Q: A tryptophan lies among arginines at a site on our target, an AlpA family phage regulatory protein from Geoanaerobacter pelophilus.

The target's sequence is MGNLCGQSDSTTDRLIRLNEVLERIPVSRSTWWAGVKSGRFPAPVRNLGPRIAAWRLSIIMKIAKGEGWQ

The 78-residue minibinder starts as PSVEEIAKRLKKKADKQFRGKSKKIMRKVYKAADEYARDVLREPGSLDEVIDDRMDDLMALVIRLEKAMAAGEEEENG

Predicted starting complex, target first:
Amino acid sequence: MGNLCGQSDSTTDRLIRLNEVLERIPVSRSTWWAGVKSGRFPAPVRNLGPRIAAWRLSIIMKIAKGEGWQ
Amino acid sequence: PSVEEIAKRLKKKADKQFRGKSKKIMRKVYKAADEYARDVLREPGSLDEVIDDRMDDLMALVIRLEKAMAAGEEEENG
């Protein structure tokens, strides 16, 4: 639960799916999964278990800005 | 479409996408596909879009399984 008082801070973190990841990081699905396998891109979060592939938006935004994510 | 039909679609796509994976990996993929099929019918929206989302989930599962196997365990049913 982020901001309730009408303050518009865009720092609320959330989980996003691969389609939304690829909108921000313009690579092919195959390139993305290859990077996940090699460690170049973050692995899906584990708190949802192995059934759902999702990534933290904050981490994806760091990658999109060209920053390190580790 | 029935739960059984959706499960068959997911498994057929998985056979094509994960051709050559070990029997142990494919067994877990099929179990996950059966479980996903029950959820697909409850999801609003296009069936094709929901199935594609599940295929992304299956890919993540396969990568986790291969990484775990490479880290320390040989396939027992080699």

How do they meet?

A: The binder's third helix lies across target L18, W33 and K37, while its acidic side chains pair with target R29, K37 and R51. Every structure and binding effect here is a computational prediction, not a measurement. Substitutions are always in the binder, and each design is compared with its parent, the best so far.

Q: Is D56L bad news for predicted binding?

A: Yes, it suffers badly, and no reliable pose emerges. D56 rests against target L18 and forms a salt bridge with target R29. Leucine cannot supply that charge pairing, a likely cause.

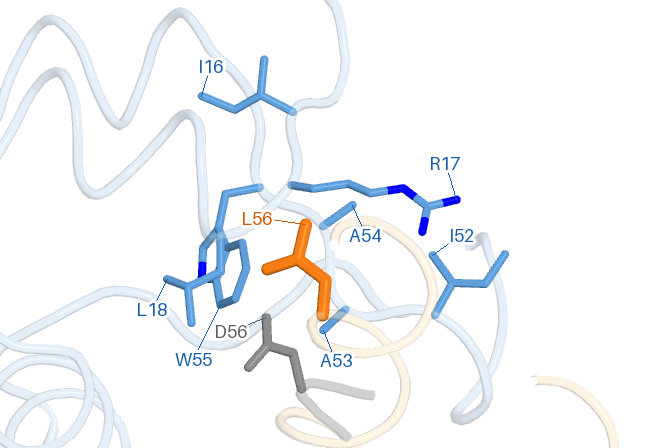
D56L is overlaid on the parent's pose near target L18, with the old side chain gray, the new orange and the target blue. Each close-up shows one of several predicted models, with close polar atoms joined by dashes; some don't hold up in repeat predictions, and the text doesn't count them.

Q: True or false: D53N, D56E and R64H together cost predicted binding.

A: True. E56 keeps the bridge to target R29 and adds a hydrogen bond to target W33, but H64 gives up contact with target P50, and N53 only grazes target R17. Extra hydrogen bonding need not mean a better interface.

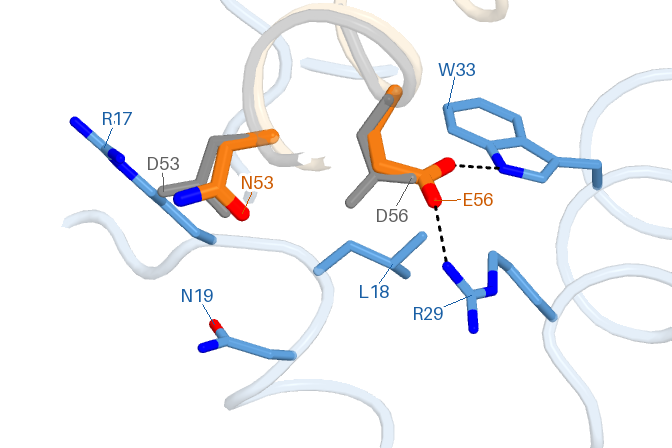
D56E and D53N are shown with target R17, R29 and W33.

Q: Is the D53Y, D57V, I63V variant a stronger predicted binder than the parent?

A: Yes, stronger, and it becomes the parent. Where aspartate hardly reaches the target, Y53 lies against target R17 and A53 and hydrogen-bonds to the latter's backbone, as D57 formerly does. V57 still touches target R51, and V63 target K37. The ring's broad surface may help, though the substitutions share the credit.

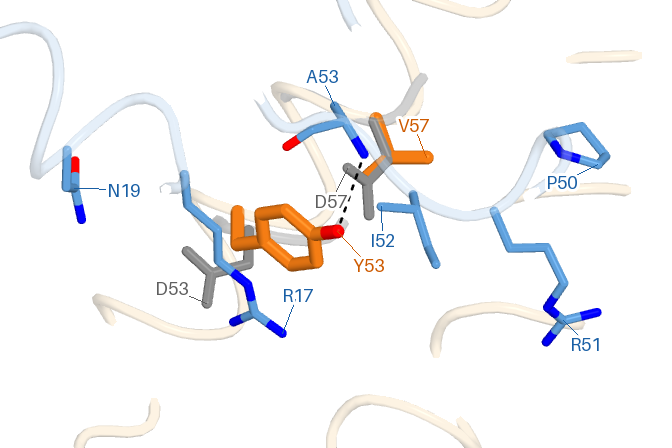
D57V and D53Y are shown with target R17, R51 and A53.

Q: Is predicted binding gained or reduced with Y53N, M59Q and R64N?

A: Reduced. N53 touches target R17 but loses tyrosine's packing and hydrogen bond with target A53, a plausible cost. Q59 still meets target W33, and position 64 remains marginal.

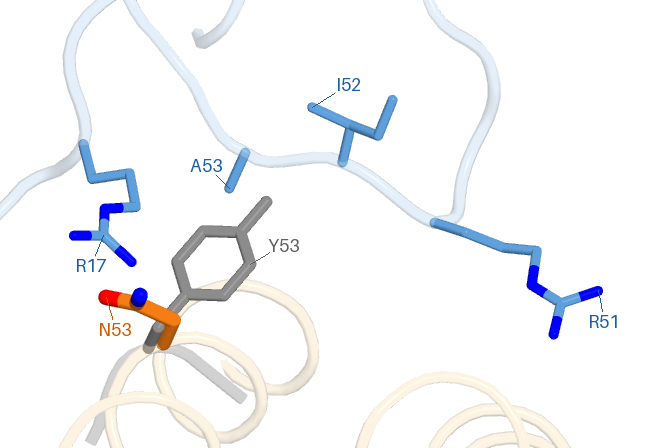
Y53N is shown with target R17 and A53.

Q: Do Y36E, E43D and R54E spell trouble for modelled binding?

A: Yes, serious trouble, with no dependable pose. In the parent, Y36 leans on target R51, R54 hydrogen-bonds to that arginine's backbone, and E43 pairs with target R17. Added negative charge apparently cannot replace that fit.

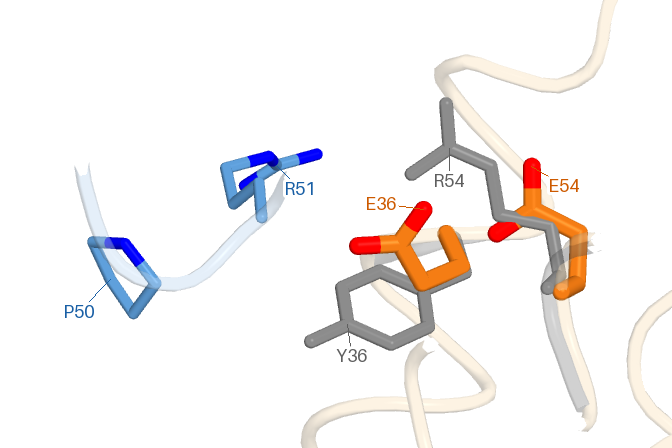
Y36E and R54E are overlaid on the parent's pose near target P50 and R51.

Q: True or false: V3A, K12R and M59Q would lower predicted binding.

A: True, sharply, and the pose becomes uncertain. Of these positions, only 59 steadily touches the target, at W33. Yet an earlier design holds its pose with Q59, so contacts alone don't explain this.

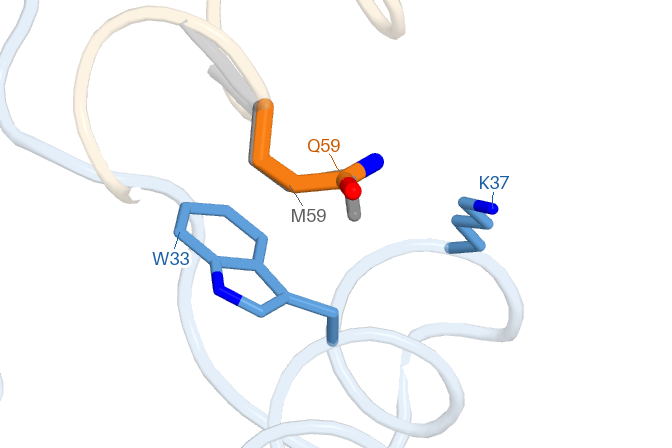
M59Q is overlaid on the parent's pose near target W33 and K37.

Q: Does E35V make a stronger binder in the model?

A: No, a much weaker one, without a trustworthy pose. E35's salt bridge to target R51 is no longer possible. Valine also suits helices poorly, so it may disturb the second helix too.

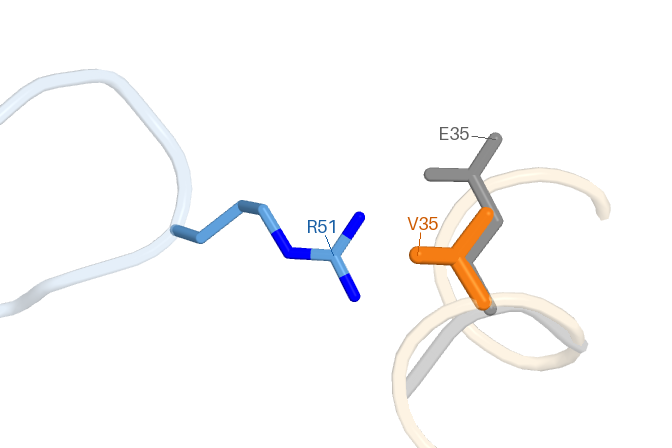
E35V is overlaid on the parent's pose near target R51.

Q: Does M59I raise or lower predicted binding?

A: It lowers it greatly. M59 rests on target W33, whereas I59 has no lasting contact and the binder shifts. Branching near the backbone may prevent the fit that flexible methionine achieves.

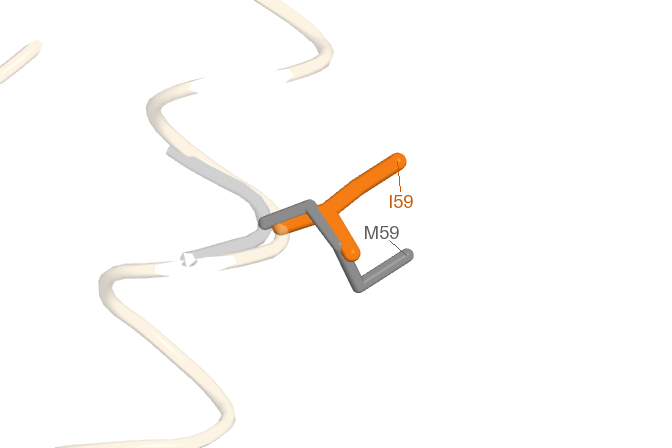
M59I is shown with the old binder overlaid on the new pose.

Q: Are E35K, V57A and R64H bad news for computed binding?

A: Yes, it suffers. K35 trades the bridge to target R51 for a glancing contact between like charges. A57 still touches that arginine and H64 meets target R46, but V63 leaves target K37. Charge reversal is one suspect.

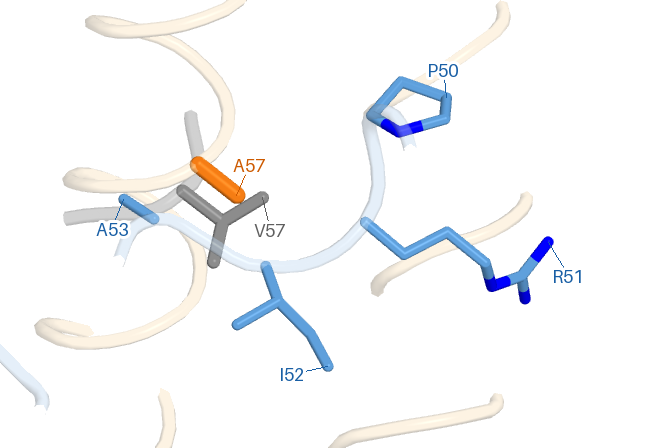
V57A is shown with target R51 and I52.

Q: True or false: E49R, D56T and A60M are expected to cost binding.

A: True, heavily, and no convincing pose remains. Threonine cannot reproduce D56's bridge to target R29, echoing D56L. However, A60 adjoins target W33, so methionine could matter too, while E49 has no regular partner.

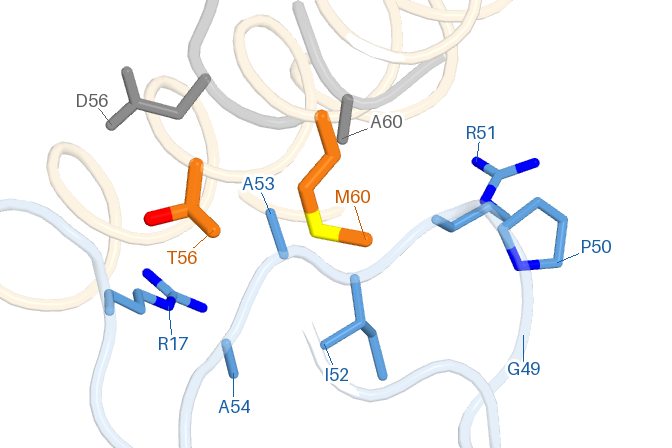
D56T and A60M are overlaid on the parent's pose near target I52 and A53.

Q: Is D39S predicted to bind more strongly than the parent?

A: No, more weakly. D39 forms a salt bridge with target R51, while serine makes no lasting contact, and R54's hydrogen bond to that arginine's backbone also disappears. The aspartate may hold the target loop in position.

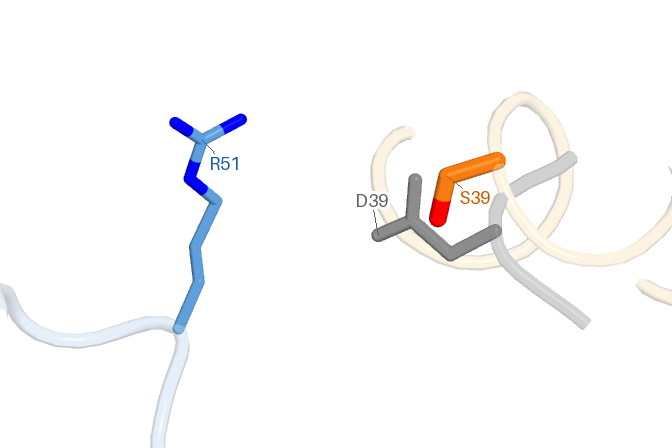
D39S is shown with target R51.

Q: Is modelled binding gained or reduced with E43K, D56Y and V63K?

A: Greatly reduced, with no credible pose. The acids that pair with target R17 and R29 are gone, and a lysine replaces the valine beside target K37. Repulsion from this positive surface probably contributes.

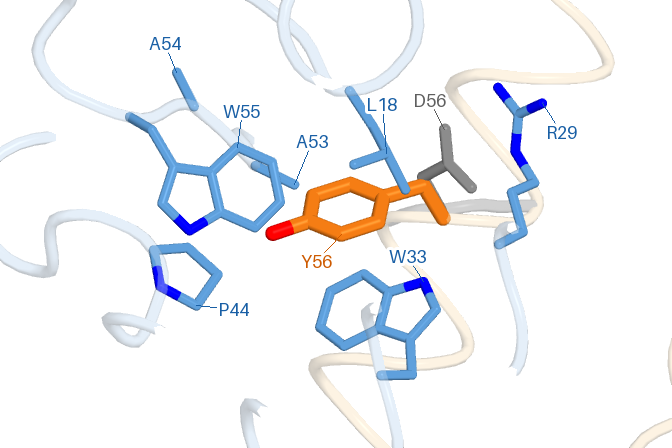
D56Y is overlaid on the parent's pose near target L18, R29 and W33.

Q: Real talk, is A60W bad news for predicted binding?

A: No, binding rises, and this becomes the parent. Alanine touches only target W33, while tryptophan also reaches target V36, A43 and P44, apparently filling spare nonpolar space. Binder E66 and K67 engage target K37. E35's bridge to target R51 lapses, so that pairing seems dispensable here.

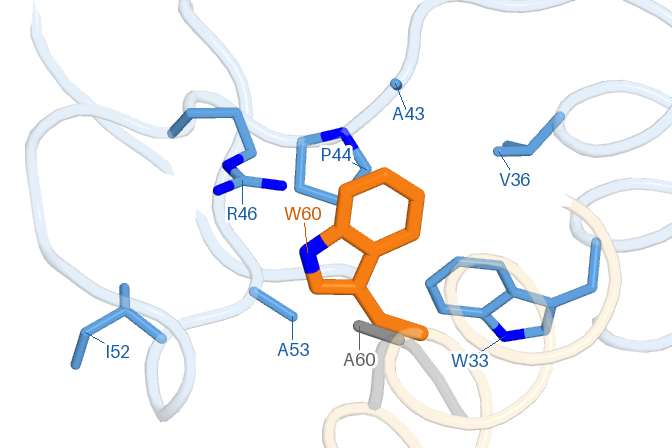
A60W is shown with target W33, V36, A43 and P44.

Q: True or false: Y53D, K67A and N77D would sacrifice some computed binding.

A: True. D53 only brushes target R17 and loses target A53, while A67 no longer reaches target K37. Position 77 stays clear of the interface, so the lost packing looks more relevant.

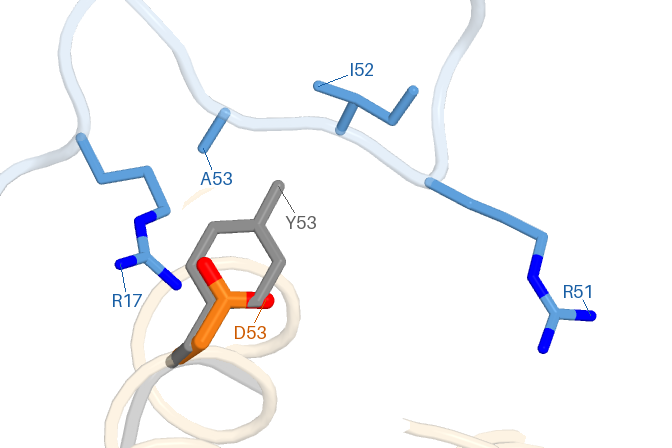
Y53D is shown with target R17 and A53.

Q: Is Y53N alone a stronger predicted binder?

A: No, weaker. Asparagine stays against target R17 but loses the hold on target A53. Although V57 picks up target I52, E43 parts from target R17 and R64 from target P50. This isolates tyrosine's value, which likely combines packing with hydrogen bonding.

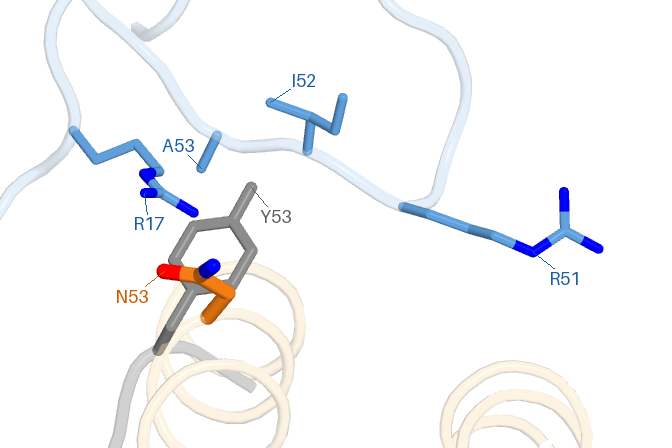
Y53N is shown with target R17, I52 and A53.

Q: Is expected binding gained or reduced with E43Y, Y53D and R64S?

A: Reduced. Ring and acid swap roles at target R17, with Y43 packing and D53 forming the salt bridge. Position 53 loses target A53, S64 loses target P50, and W60 moves from target V36 and A43 toward P50 and A53. Placement seems to matter as much as chemistry.

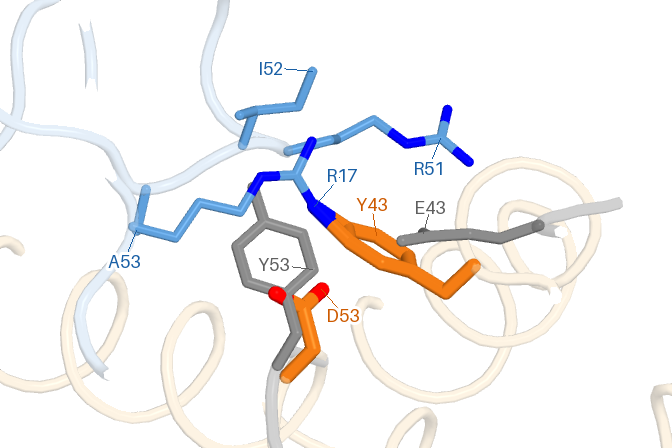
Y53D and E43Y are shown with target R17 and A53.

Q: Does V57N hurt predicted binding?

A: Yes, severely. Valine rests against target R51, whereas asparagine hydrogen-bonds to the backbone of target A53, and Y53 loses its hold there. Around target R51, E35 and Y36 gain bonds while D39 loses its bridge. A polar residue at 57 may compete with the tyrosine.

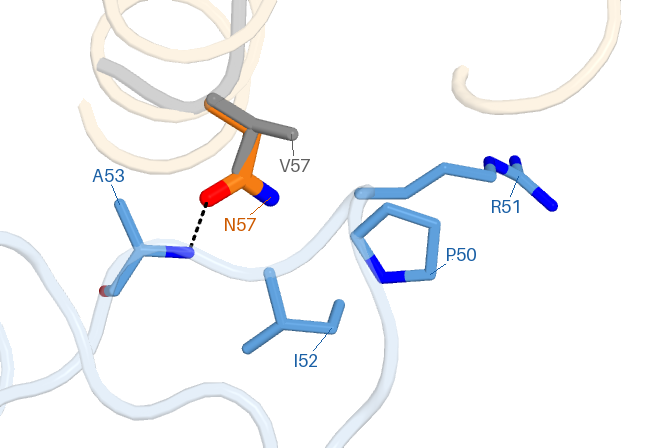
V57N is shown with target R51 and A53.

Q: True or false: E49N, V63F and A68M would cost predicted binding.

A: False, it improves, and all three are kept. F63 offers target K37 a larger surface than valine, N49 skims target N19, and M68 has no persistent contact. E35 regains target R51, Y36 bonds to target P50's backbone and V57 meets target I52. Meanwhile W60 leaves target W33 and V36, and E66 leaves target K37. No single substitution can claim the gain.

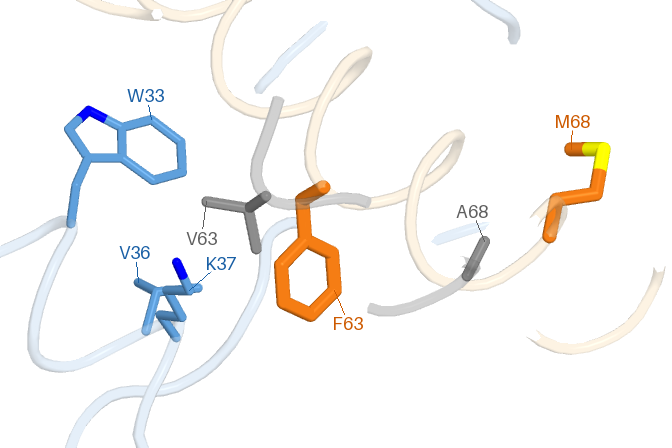
V63F and A68M are shown with target W33, V36 and K37.

Q: Is the D39E, N49D, M59F variant stronger in the model?

A: No, far weaker, with no secure pose. Glutamate lengthens the acid paired with target R51, phenylalanine puts a rigid ring where methionine meets target W33, and aspartate adds charge near target N19. Poor fit is plausible, but the cause is unresolved.

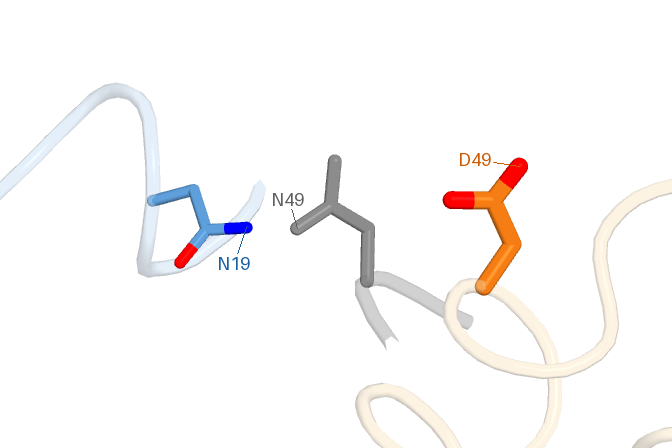
N49D is overlaid on the parent's pose near target N19.

Q: Which design comes out best overall?

A: The one carrying E49N, D53Y, D57V, A60W, I63F and A68M relative to the start. It is predicted to bind far better, with a confidently modelled interface.

Its sequence is PSVEEIAKRLKKKADKQFRGKSKKIMRKVYKAADEYARDVLREPGSLDNVIDYRMDVLMWLVFRLEKMMAAGEEEENG

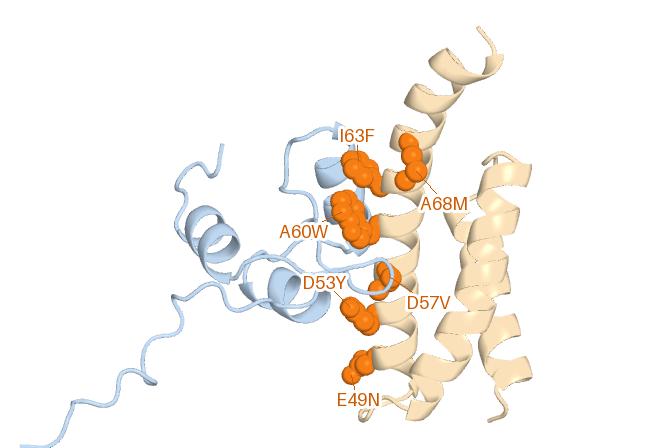
The final complex shows the target in pale blue, the binder in pale orange and the changed side chains as orange spheres.

Q: What does this target want from a binder?

A: The predictions favor well-placed acids around a patch of nonpolar and aromatic side chains. Binder D56 pairs with target R29, E43 with target R17, and D39 and E35 with target R51, which Y36 also supports.

Along the third helix, they favor tyrosine at 53 for target R17 and A53, nonpolar valine at 57 for target R51 and I52, flexible methionine at 59 for target W33, and tryptophan at 60 near target A43 and P44. Phenylalanine at 63 suits target K37, though its separate effect is unknown.

They argue against removing those acids, placing lysines opposite the target's positive residues, shrinking 53 to a small polar side chain, or using asparagine at 57 or isoleucine at 59.